Minibinder edits against a SigE family sigma factor

Target, a SigE family RNA polymerase sigma factor from Actinomycetes (possibly one domain): MTDEDEAAFDEFVAARSTALLRTAILVCGASAHDAEDLVQGALEKVYRHWSRIRADNPEAYARKVVVNSAITRSRRRRVIQEITFAAPPDTPVDAPDLGLREAMLTELRKLPARMRAVLVLRYWEDQSEAETAAQLGCSVGTVKSQAARGLARIREAMVEGVPA

Starting binder: MKEKQIKELIELAAKMATRLMLYDEAGASSEELKELLDKQEKELKKYGEKYGIPELGERLIAKLRELVKELIESRKEKERR

Folding the sequences together gives this model.
């Protein structure tokens, strides 16, 4: 790798790492440490392939790595929790009317990792259903069904008490 | 025959609320949230009028305003702690 190639990579990292971290945080849902590790791993892959992907949208490549790794890591966390029988956090029973923010946050936290990734790509990254499907390696139909399921949980939390 | 339009307007607002929640979780500033909300209000008013259900549009706007208010207020509580 030439000095010019290395300088361009450093500029890419400076320009894009914050956005990648935000995406990682949103997809991970629970752990800032996991998000930082995912971004570091993605940037290492970008560096390894820099001369090839430098002119071919390295941010999209890095985002794909971050998002798919976050889904895999989240699945691993769920398996460990099942093995250890870790008790879920108790919600205080004397909070009868959560505010709108808390109700929606609760539903977002419950989403399975792929469903959450779909919402992040669609509504944070503003990607089309086709672009989201390509990033996740699934069908457009899968993206549509996952988005619909995730939005239904948010819709129900938002419209409770709004007449039809 | 407003059932379809009602469902569509509510679904639009759900997408808008999801976007606000993701922006907040990603660390968007209070100004960024307010700017996004302003765009969302205009869109909901437009479609509420287009669909002939402007009162539902205004109620959904009020819900989004409530959400943004709560998001901003939760930051102030975090800053004090």
């Amino acid at each position: 790798m030439t000095d010019e190639d290395e300088a361009a990579f450093d500029e890419f990292v400076a320009a894009r790492s914050t956005a990648l971290l935000r995406t990682a945080i949103l997809v991970c849902g629970a752990s800032a440490h996991d998000a930082e590790d995912l971004v570091q791993g993605a940037l290492e892959k970008v560096y390894r392939h820099w001369s090839r992907i430098r002119a071919d949208n390295p941010e999209a490549y890095a985002r794909k790595v971050v998002v798919n790794s976050a889904i895999t890591r989240s699945r691993r966390r769920r398996v460990i929790q099942e093995i250890t029988f870790a008790a879920p956090p108790d919600t205080p029973v004397d909070a009868p009317d959560l505010g709108l923010r808390e109700a929606m946050l609760t539903e977002l936290r419950k989403l399975p990792a792929r469903m959450r990734a779909v919402l992040v790509l669609r509504y944070w990254e503003d990607q089309s259903e086709a672009e989201t499907a390509a990033q996740l390696g699934c069908s457009v139909g899968t993206v549509k069904s996952q988005a619909a399921r995730g939005l239904a949980r948010i819709r129900e939390a938002m419209v409770e008490g709004v007449p039809a | 025959m407003k059932e379809k339009q009602i469902k569509e307007l509510i679904e639009l607002a759900a997408k808008m609320a999801t976007r606000l929640m993701l922006y907040d979780e990603a660390g968007a500033s209070s100004e960024e949230l307010k700017e996004l909300l302003d765009k969302q209000e205009k869109e909901l008013k437009k479609y509420g009028e287009k669909y002939g259900i402007p009162e539902l549009g205004e109620r959904l706007i009020a819900k989004l305003r409530e959400l943004v208010k709560e998001l901003i207020e939760s930051r102030k509580e975090k800053e004090r702690r």

The site was a largely helical, hydrophobic surface that included target Leu26, Met104, Leu108, Leu119, Tyr123, Trp124 and Met158. Arg101, Arg116, Asp126 and Arg155 supplied charges. The binder faced it with helices 1 and 3. Below, residues numbered 99 and above are the target's, and lower numbers are the binder's unless marked otherwise.

All structures and outcomes came from computation, with nothing measured in the lab. Each design was made from the baseline, the best design up to then, and compared with it.

Design 1. Once Glu25His + Glu70Gly was made, the predicted interaction was badly undermined. His25 lay against target Ile25 and Leu26 but lacked the glutamate's salt bridge to Arg116. Gly70 had no side chain to pack on Gly99 and Leu100 or to hydrogen-bond with the backbone of Leu100 and Arg101. Removing that helix 3 anchor plausibly cost more.

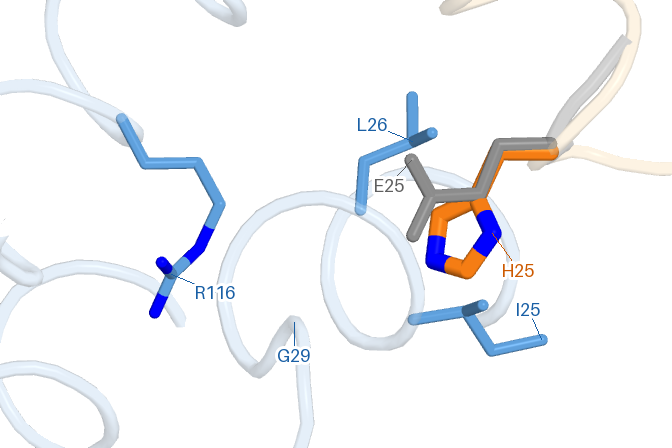
Glu25His near target Ile25, Leu26 and Arg116, with the old side chain gray, the new one orange and target residues blue. Dashes in these pictures mark polar contacts in a single prediction; the discussion ignores those that don't recur across predictions.

Design 2. The Tyr23Val + Leu71Tyr variant showed greatly reduced predicted binding. Val23 still touched Trp124 and Tyr71 still touched Arg101, but Met21 left Leu108 and the Glu25 salt bridge disappeared. Valine may have covered the tryptophan less well than a ring, or tyrosine may have been too bulky at 71.

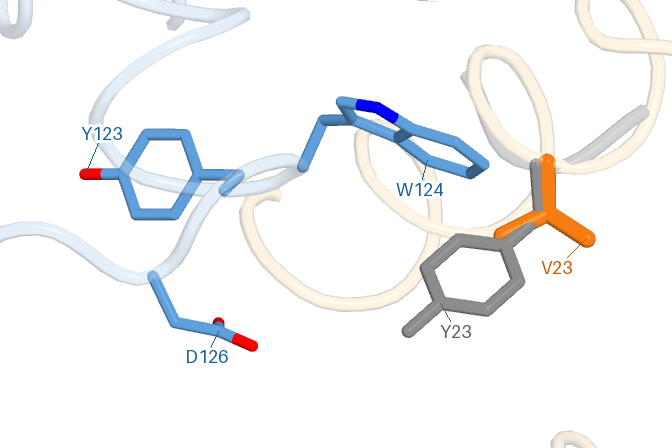
Tyr23Val beside target Tyr123, Trp124 and Asp126.

Design 3. Thr18Trp + Ala26Leu + Ser74Asp was predicted to be a far weaker binder, with no reliable placement on the target. Thr18 had rested on Leu119, Ala26 on target Leu26 and Trp124, and Ser74 had hydrogen-bonded to Arg101. Enlarging the small helix 1 residues, especially to tryptophan, probably crowded the interface.

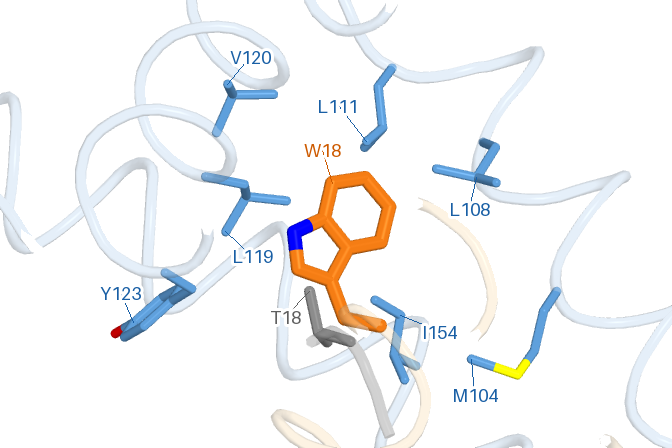
Thr18Trp among target Met104, Leu108, Leu119, Tyr123 and Ile154.

Design 4. With Lys15Arg + Arg19Lys + Glu70Lys, the modelled interaction was severely weakened. Arg15 kept the contacts with Tyr123 and Leu151. Lys19 retained the Asp126 salt bridge but lost arginine's packing and backbone hydrogen bond with Tyr123, suggesting that charge alone was insufficient. Lys70 gave up the glutamate's backbone hydrogen bonds and put a positive charge beside Arg101.

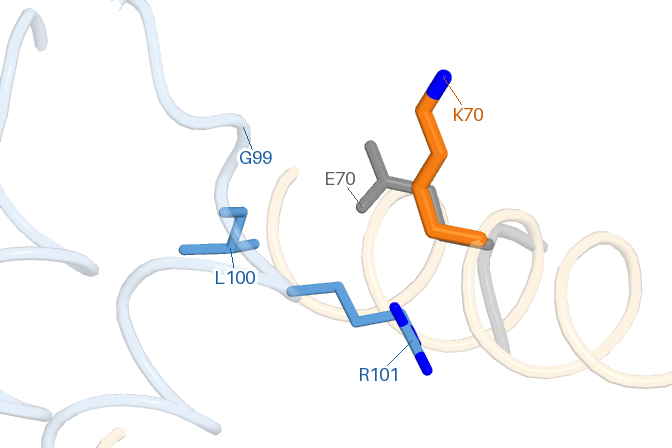
Glu70Lys beside target Gly99, Leu100 and Arg101.

Design 5. The Thr18Val + Tyr47Leu variant showed essentially unchanged predicted binding, and the baseline stayed. Valine, shaped like threonine but nonpolar, kept Leu119 and also reached Tyr123 and Ile154. Elsewhere, the Glu25 salt bridge and Ala26's hydrogen bond to target Arg22 were lost. Position 47, in helix 2, had no lasting target contact with either side chain.

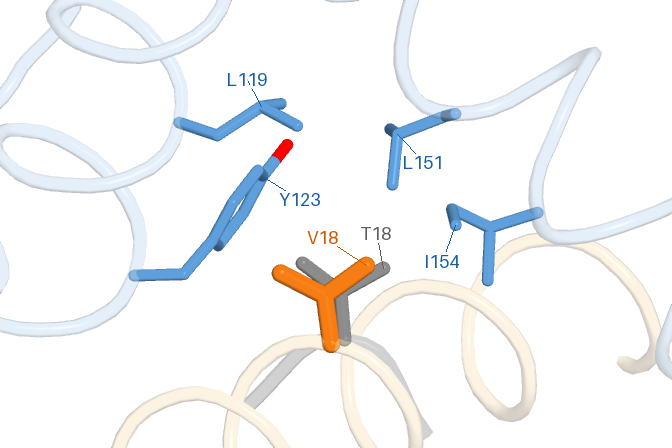
Thr18Val among target Leu119, Tyr123, Leu151 and Ile154.

Design 6. Ala17Phe + Met21Trp + Lys63Gln was a much weaker binder in the prediction. Phe17 extended from Met104 to Ile154 and Met158, Trp21 exchanged Met104 for Arg116, and Gln63 gained hydrogen bonds to Arg101 and the Gly161 backbone. However, Leu67 came away from Leu100 and Met104. The large rings may have propped the binder out of its close fit.

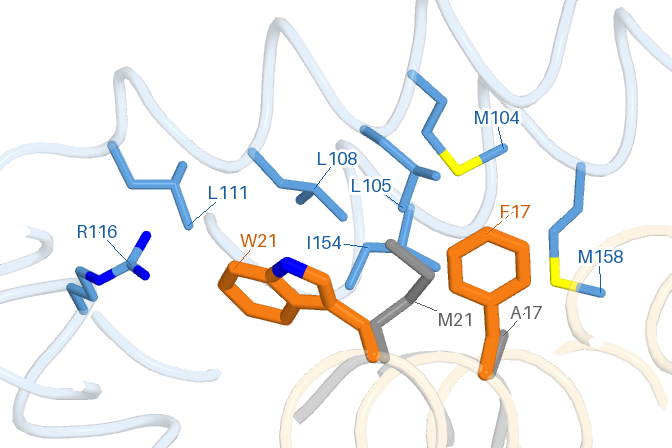
Met21Trp and Ala17Phe near target Met104, Leu105, Leu108, Arg116 and Met158.

Design 7. Once Thr18Gly + Leu64Met + Lys78Phe was made, the predicted interaction deteriorated sharply and no dependable complex emerged. Leu64 had only grazed Met158, and Lys78 had sat near the like charge of Arg101. Gly18 seemed the likeliest cause, since it removed the side chain resting on Leu119 and could loosen the helix.

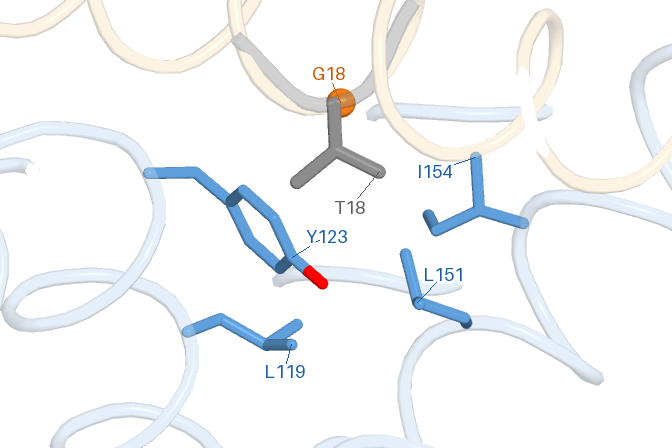
Thr18Gly, overlaid on the baseline's pose, near target Leu119, Tyr123, Leu151 and Ile154.

Design 8. The Tyr23Trp + Leu56Gly + Leu67Asn variant showed reduced predicted binding. Trp23 stayed on Trp124, while Gly56 lost light contacts with Val162 and Pro163. Leu67 had packed on Leu100, Arg101 and Met104, whereas Asn67 reached only Arg101. A short polar amide probably suited this greasy patch poorly.

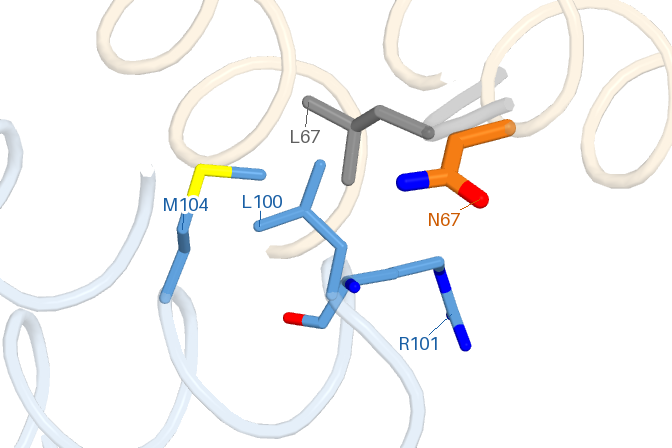
Leu67Asn facing target Leu100, Arg101 and Met104.

Design 9. Ala13Gly + Leu60Met + Lys63Glu was expected to be a far weaker binder. Gly13 retained only a trace of alanine's contact with Met158, although Met60 packed there more fully than leucine had. Glu63 merely brushed Val162, where lysine's long chain had lain. Thinner packing around the target's last helix and tail may have contributed.

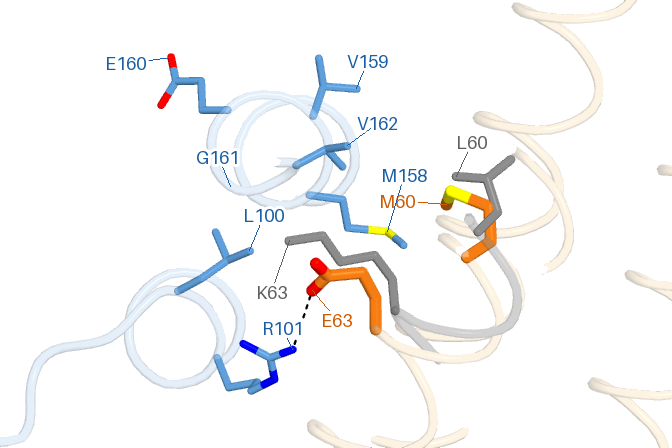
Lys63Glu and Leu60Met near target Leu100, Met158, Val159 and Val162.

Design 10. With Ile10Phe + Leu71Ile, the predicted interaction was strengthened, and this became the baseline. Phe10 kept Arg155 and Val159, perhaps covering them more broadly with its ring, and Ile71 stayed on Arg101. Asp24 gained a salt bridge to Arg101 while Glu11 lost one to Arg155. These contacts did not clearly explain the gain.

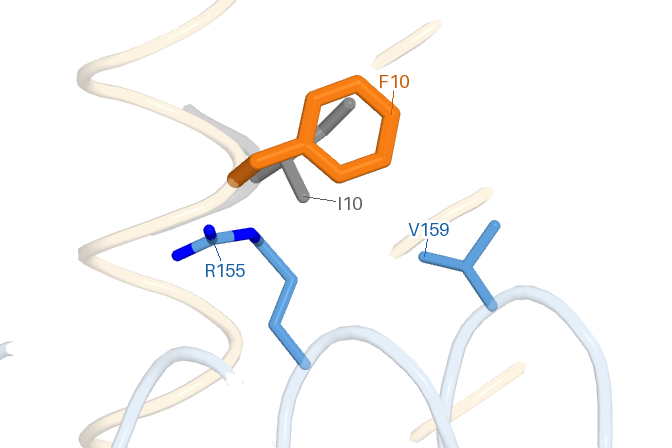
Ile10Phe against target Arg155 and Val159.

Design 11. The Ala17Gly + Leu22Phe + Ser74His variant showed improved predicted binding and was carried forward as the baseline. Leu22 had touched target Leu26, Val120 and Tyr123. Phe22 gave up Tyr123 but added Leu108, Leu119 and Trp124, apparently filling the hydrophobic hollow better. His74 packed on Arg101 and hydrogen-bonded to it, and Gly17, like alanine, only skimmed Met104 and Met158. No edit could be credited alone.

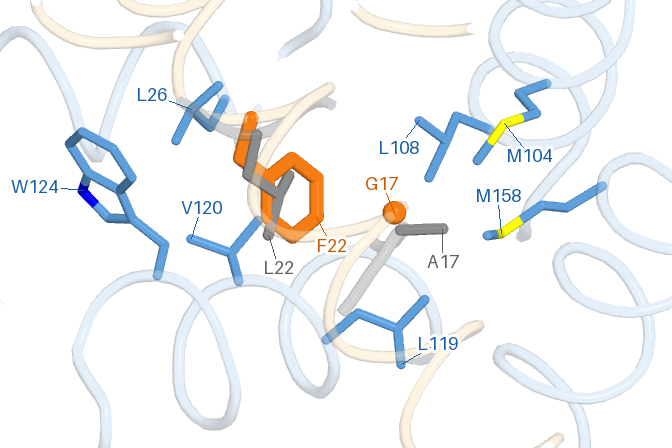
Leu22Phe and Ala17Gly near target Leu26, Met104, Leu108, Leu119, Val120 and Trp124.

Design 12. Phe10Lys + Glu25Gln + Ile72Asp was predicted to be about as effective a binder as the baseline and was not adopted. Lys10 left Arg155 but kept Val159 and hydrogen-bonded to the Val162 backbone, so a ring was apparently not essential. Gln25 traded the Arg116 salt bridge for packing on Leu105. Position 72 had no steady target contact before or after.

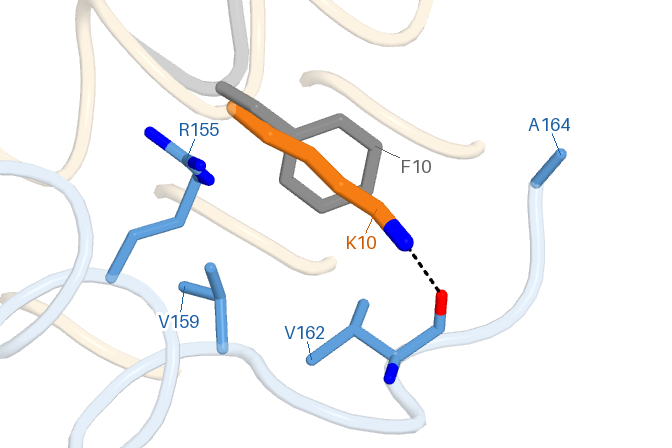
Phe10Lys near target Arg155, Val159, Val162 and Ala164.

Design 13. Once Gly17Asn + Arg19His was made, the modelled interaction was heavily undermined. Asn17 pressed a polar amide against nonpolar Met104, Ile154 and Met158, and Phe22 slipped off Leu108. The shorter His19 lost both the Asp126 salt bridge and the Tyr123 backbone hydrogen bond. Either edit could have caused the drop.

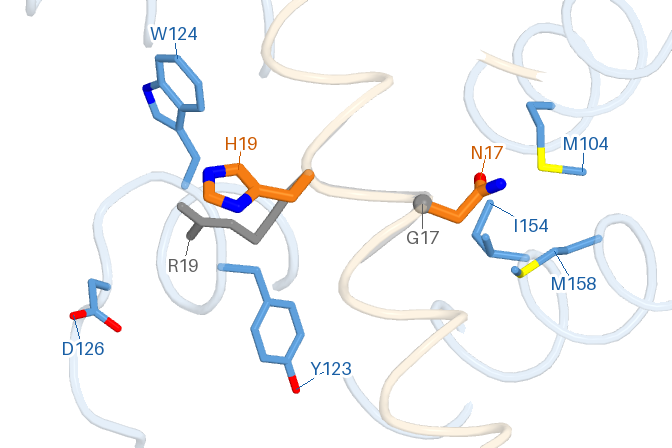
Gly17Asn and Arg19His near target Met104, Tyr123, Asp126, Ile154 and Met158.

Design 14. The Tyr23Phe + Glu25Gln variant showed about the same predicted binding, leaving the baseline in place. Phe23 packed on Trp124 as tyrosine had, so the hydroxyl appeared dispensable. Gln25 again held target Leu26 and Leu105 without a salt bridge. That bridge therefore seemed optional, pointing further toward Glu70Gly in design 1.

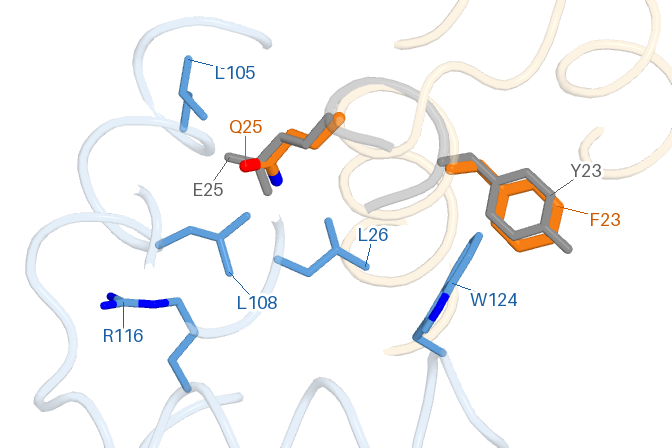
Glu25Gln and Tyr23Phe near target Leu26, Leu105, Arg116 and Trp124.

Design 15. Ala14Gly + Phe22Glu was predicted to be a drastically weaker binder, and its position on the target was uncertain. Glu22 would have buried a charge where the ring had met Leu108, Leu119, Val120 and Trp124, a likely heavy penalty. Gly14 also removed the methyl group that had lain against Arg155.

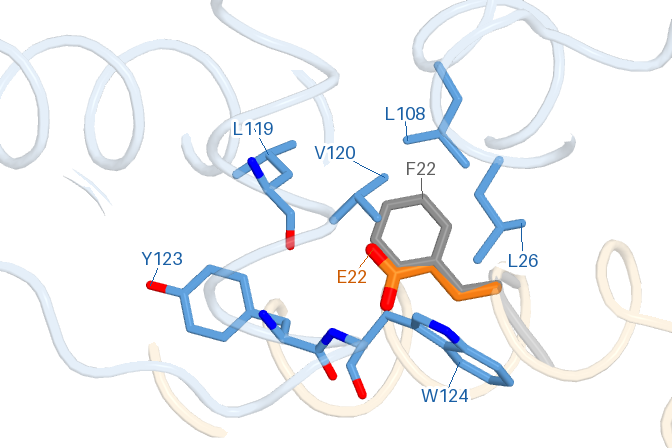
Phe22Glu, overlaid on the baseline's pose, among target Leu26, Leu108, Leu119, Val120 and Trp124.

Design 16. With Ala26Val + Lys63Val, the predicted interaction was roughly preserved, and the baseline stood. Val26 matched alanine's contacts with target Arg22, Leu26 and Trp124, suggesting room for modest growth. Val63 kept Met158 but lost Leu100 and Val162, so lysine's reach and charge did not appear necessary.

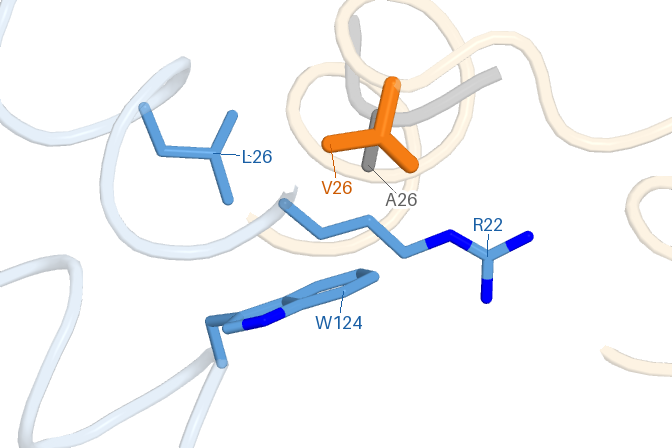
Ala26Val against target Arg22, Leu26 and Trp124.

The best design overall was design 11, which differed from the start by Ile10Phe + Ala17Gly + Leu22Phe + Leu71Ile + Ser74His and had a confidently predicted interface.

Final binder: MKEKQIKELFELAAKMGTRLMFYDEAGASSEELKELLDKQEKELKKYGEKYGIPELGERLIAKLRELVKEIIEHRKEKERR

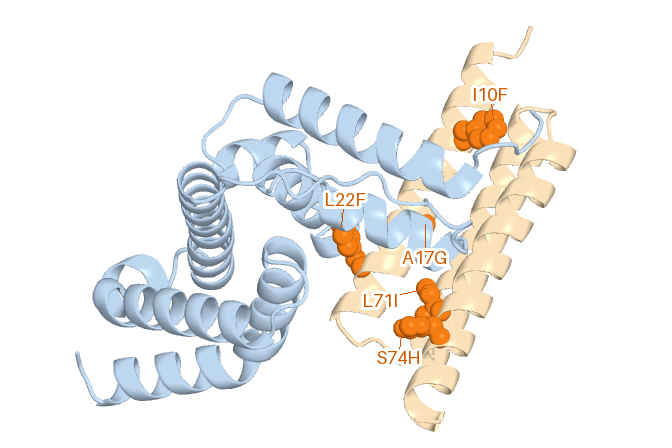
The final complex, with the target pale blue, the binder pale orange and side chains changed from the start as orange spheres.

Because every design combined edits, preferences at single positions remained inferences. On helix 1, the predictions favored a hydrophobic core of Phe22 and Met21 over Met104, Leu108, Leu119 and Val120, with tyrosine or phenylalanine at 23 against Trp124. Arg19 suited the polar rim, engaging both Asp126 and the Tyr123 backbone. Close-fitting positions favored small residues: glycine or alanine at 17, threonine or valine at 18, and alanine or valine at 26. Position 10 accepted phenylalanine or lysine, and 25 glutamate or glutamine.

On helix 3, the predictions favored Leu67 on Leu100 and Met104, Glu70 bonded to the backbone of Leu100 and Arg101, and Ile71 and His74 against Arg101. Lysine or valine served at 63. They argued against large rings at 17, 18, 21 or 71, glycine at 18, a charge at 22, a polar residue at 17 or 67, and replacing Arg19 or Glu70.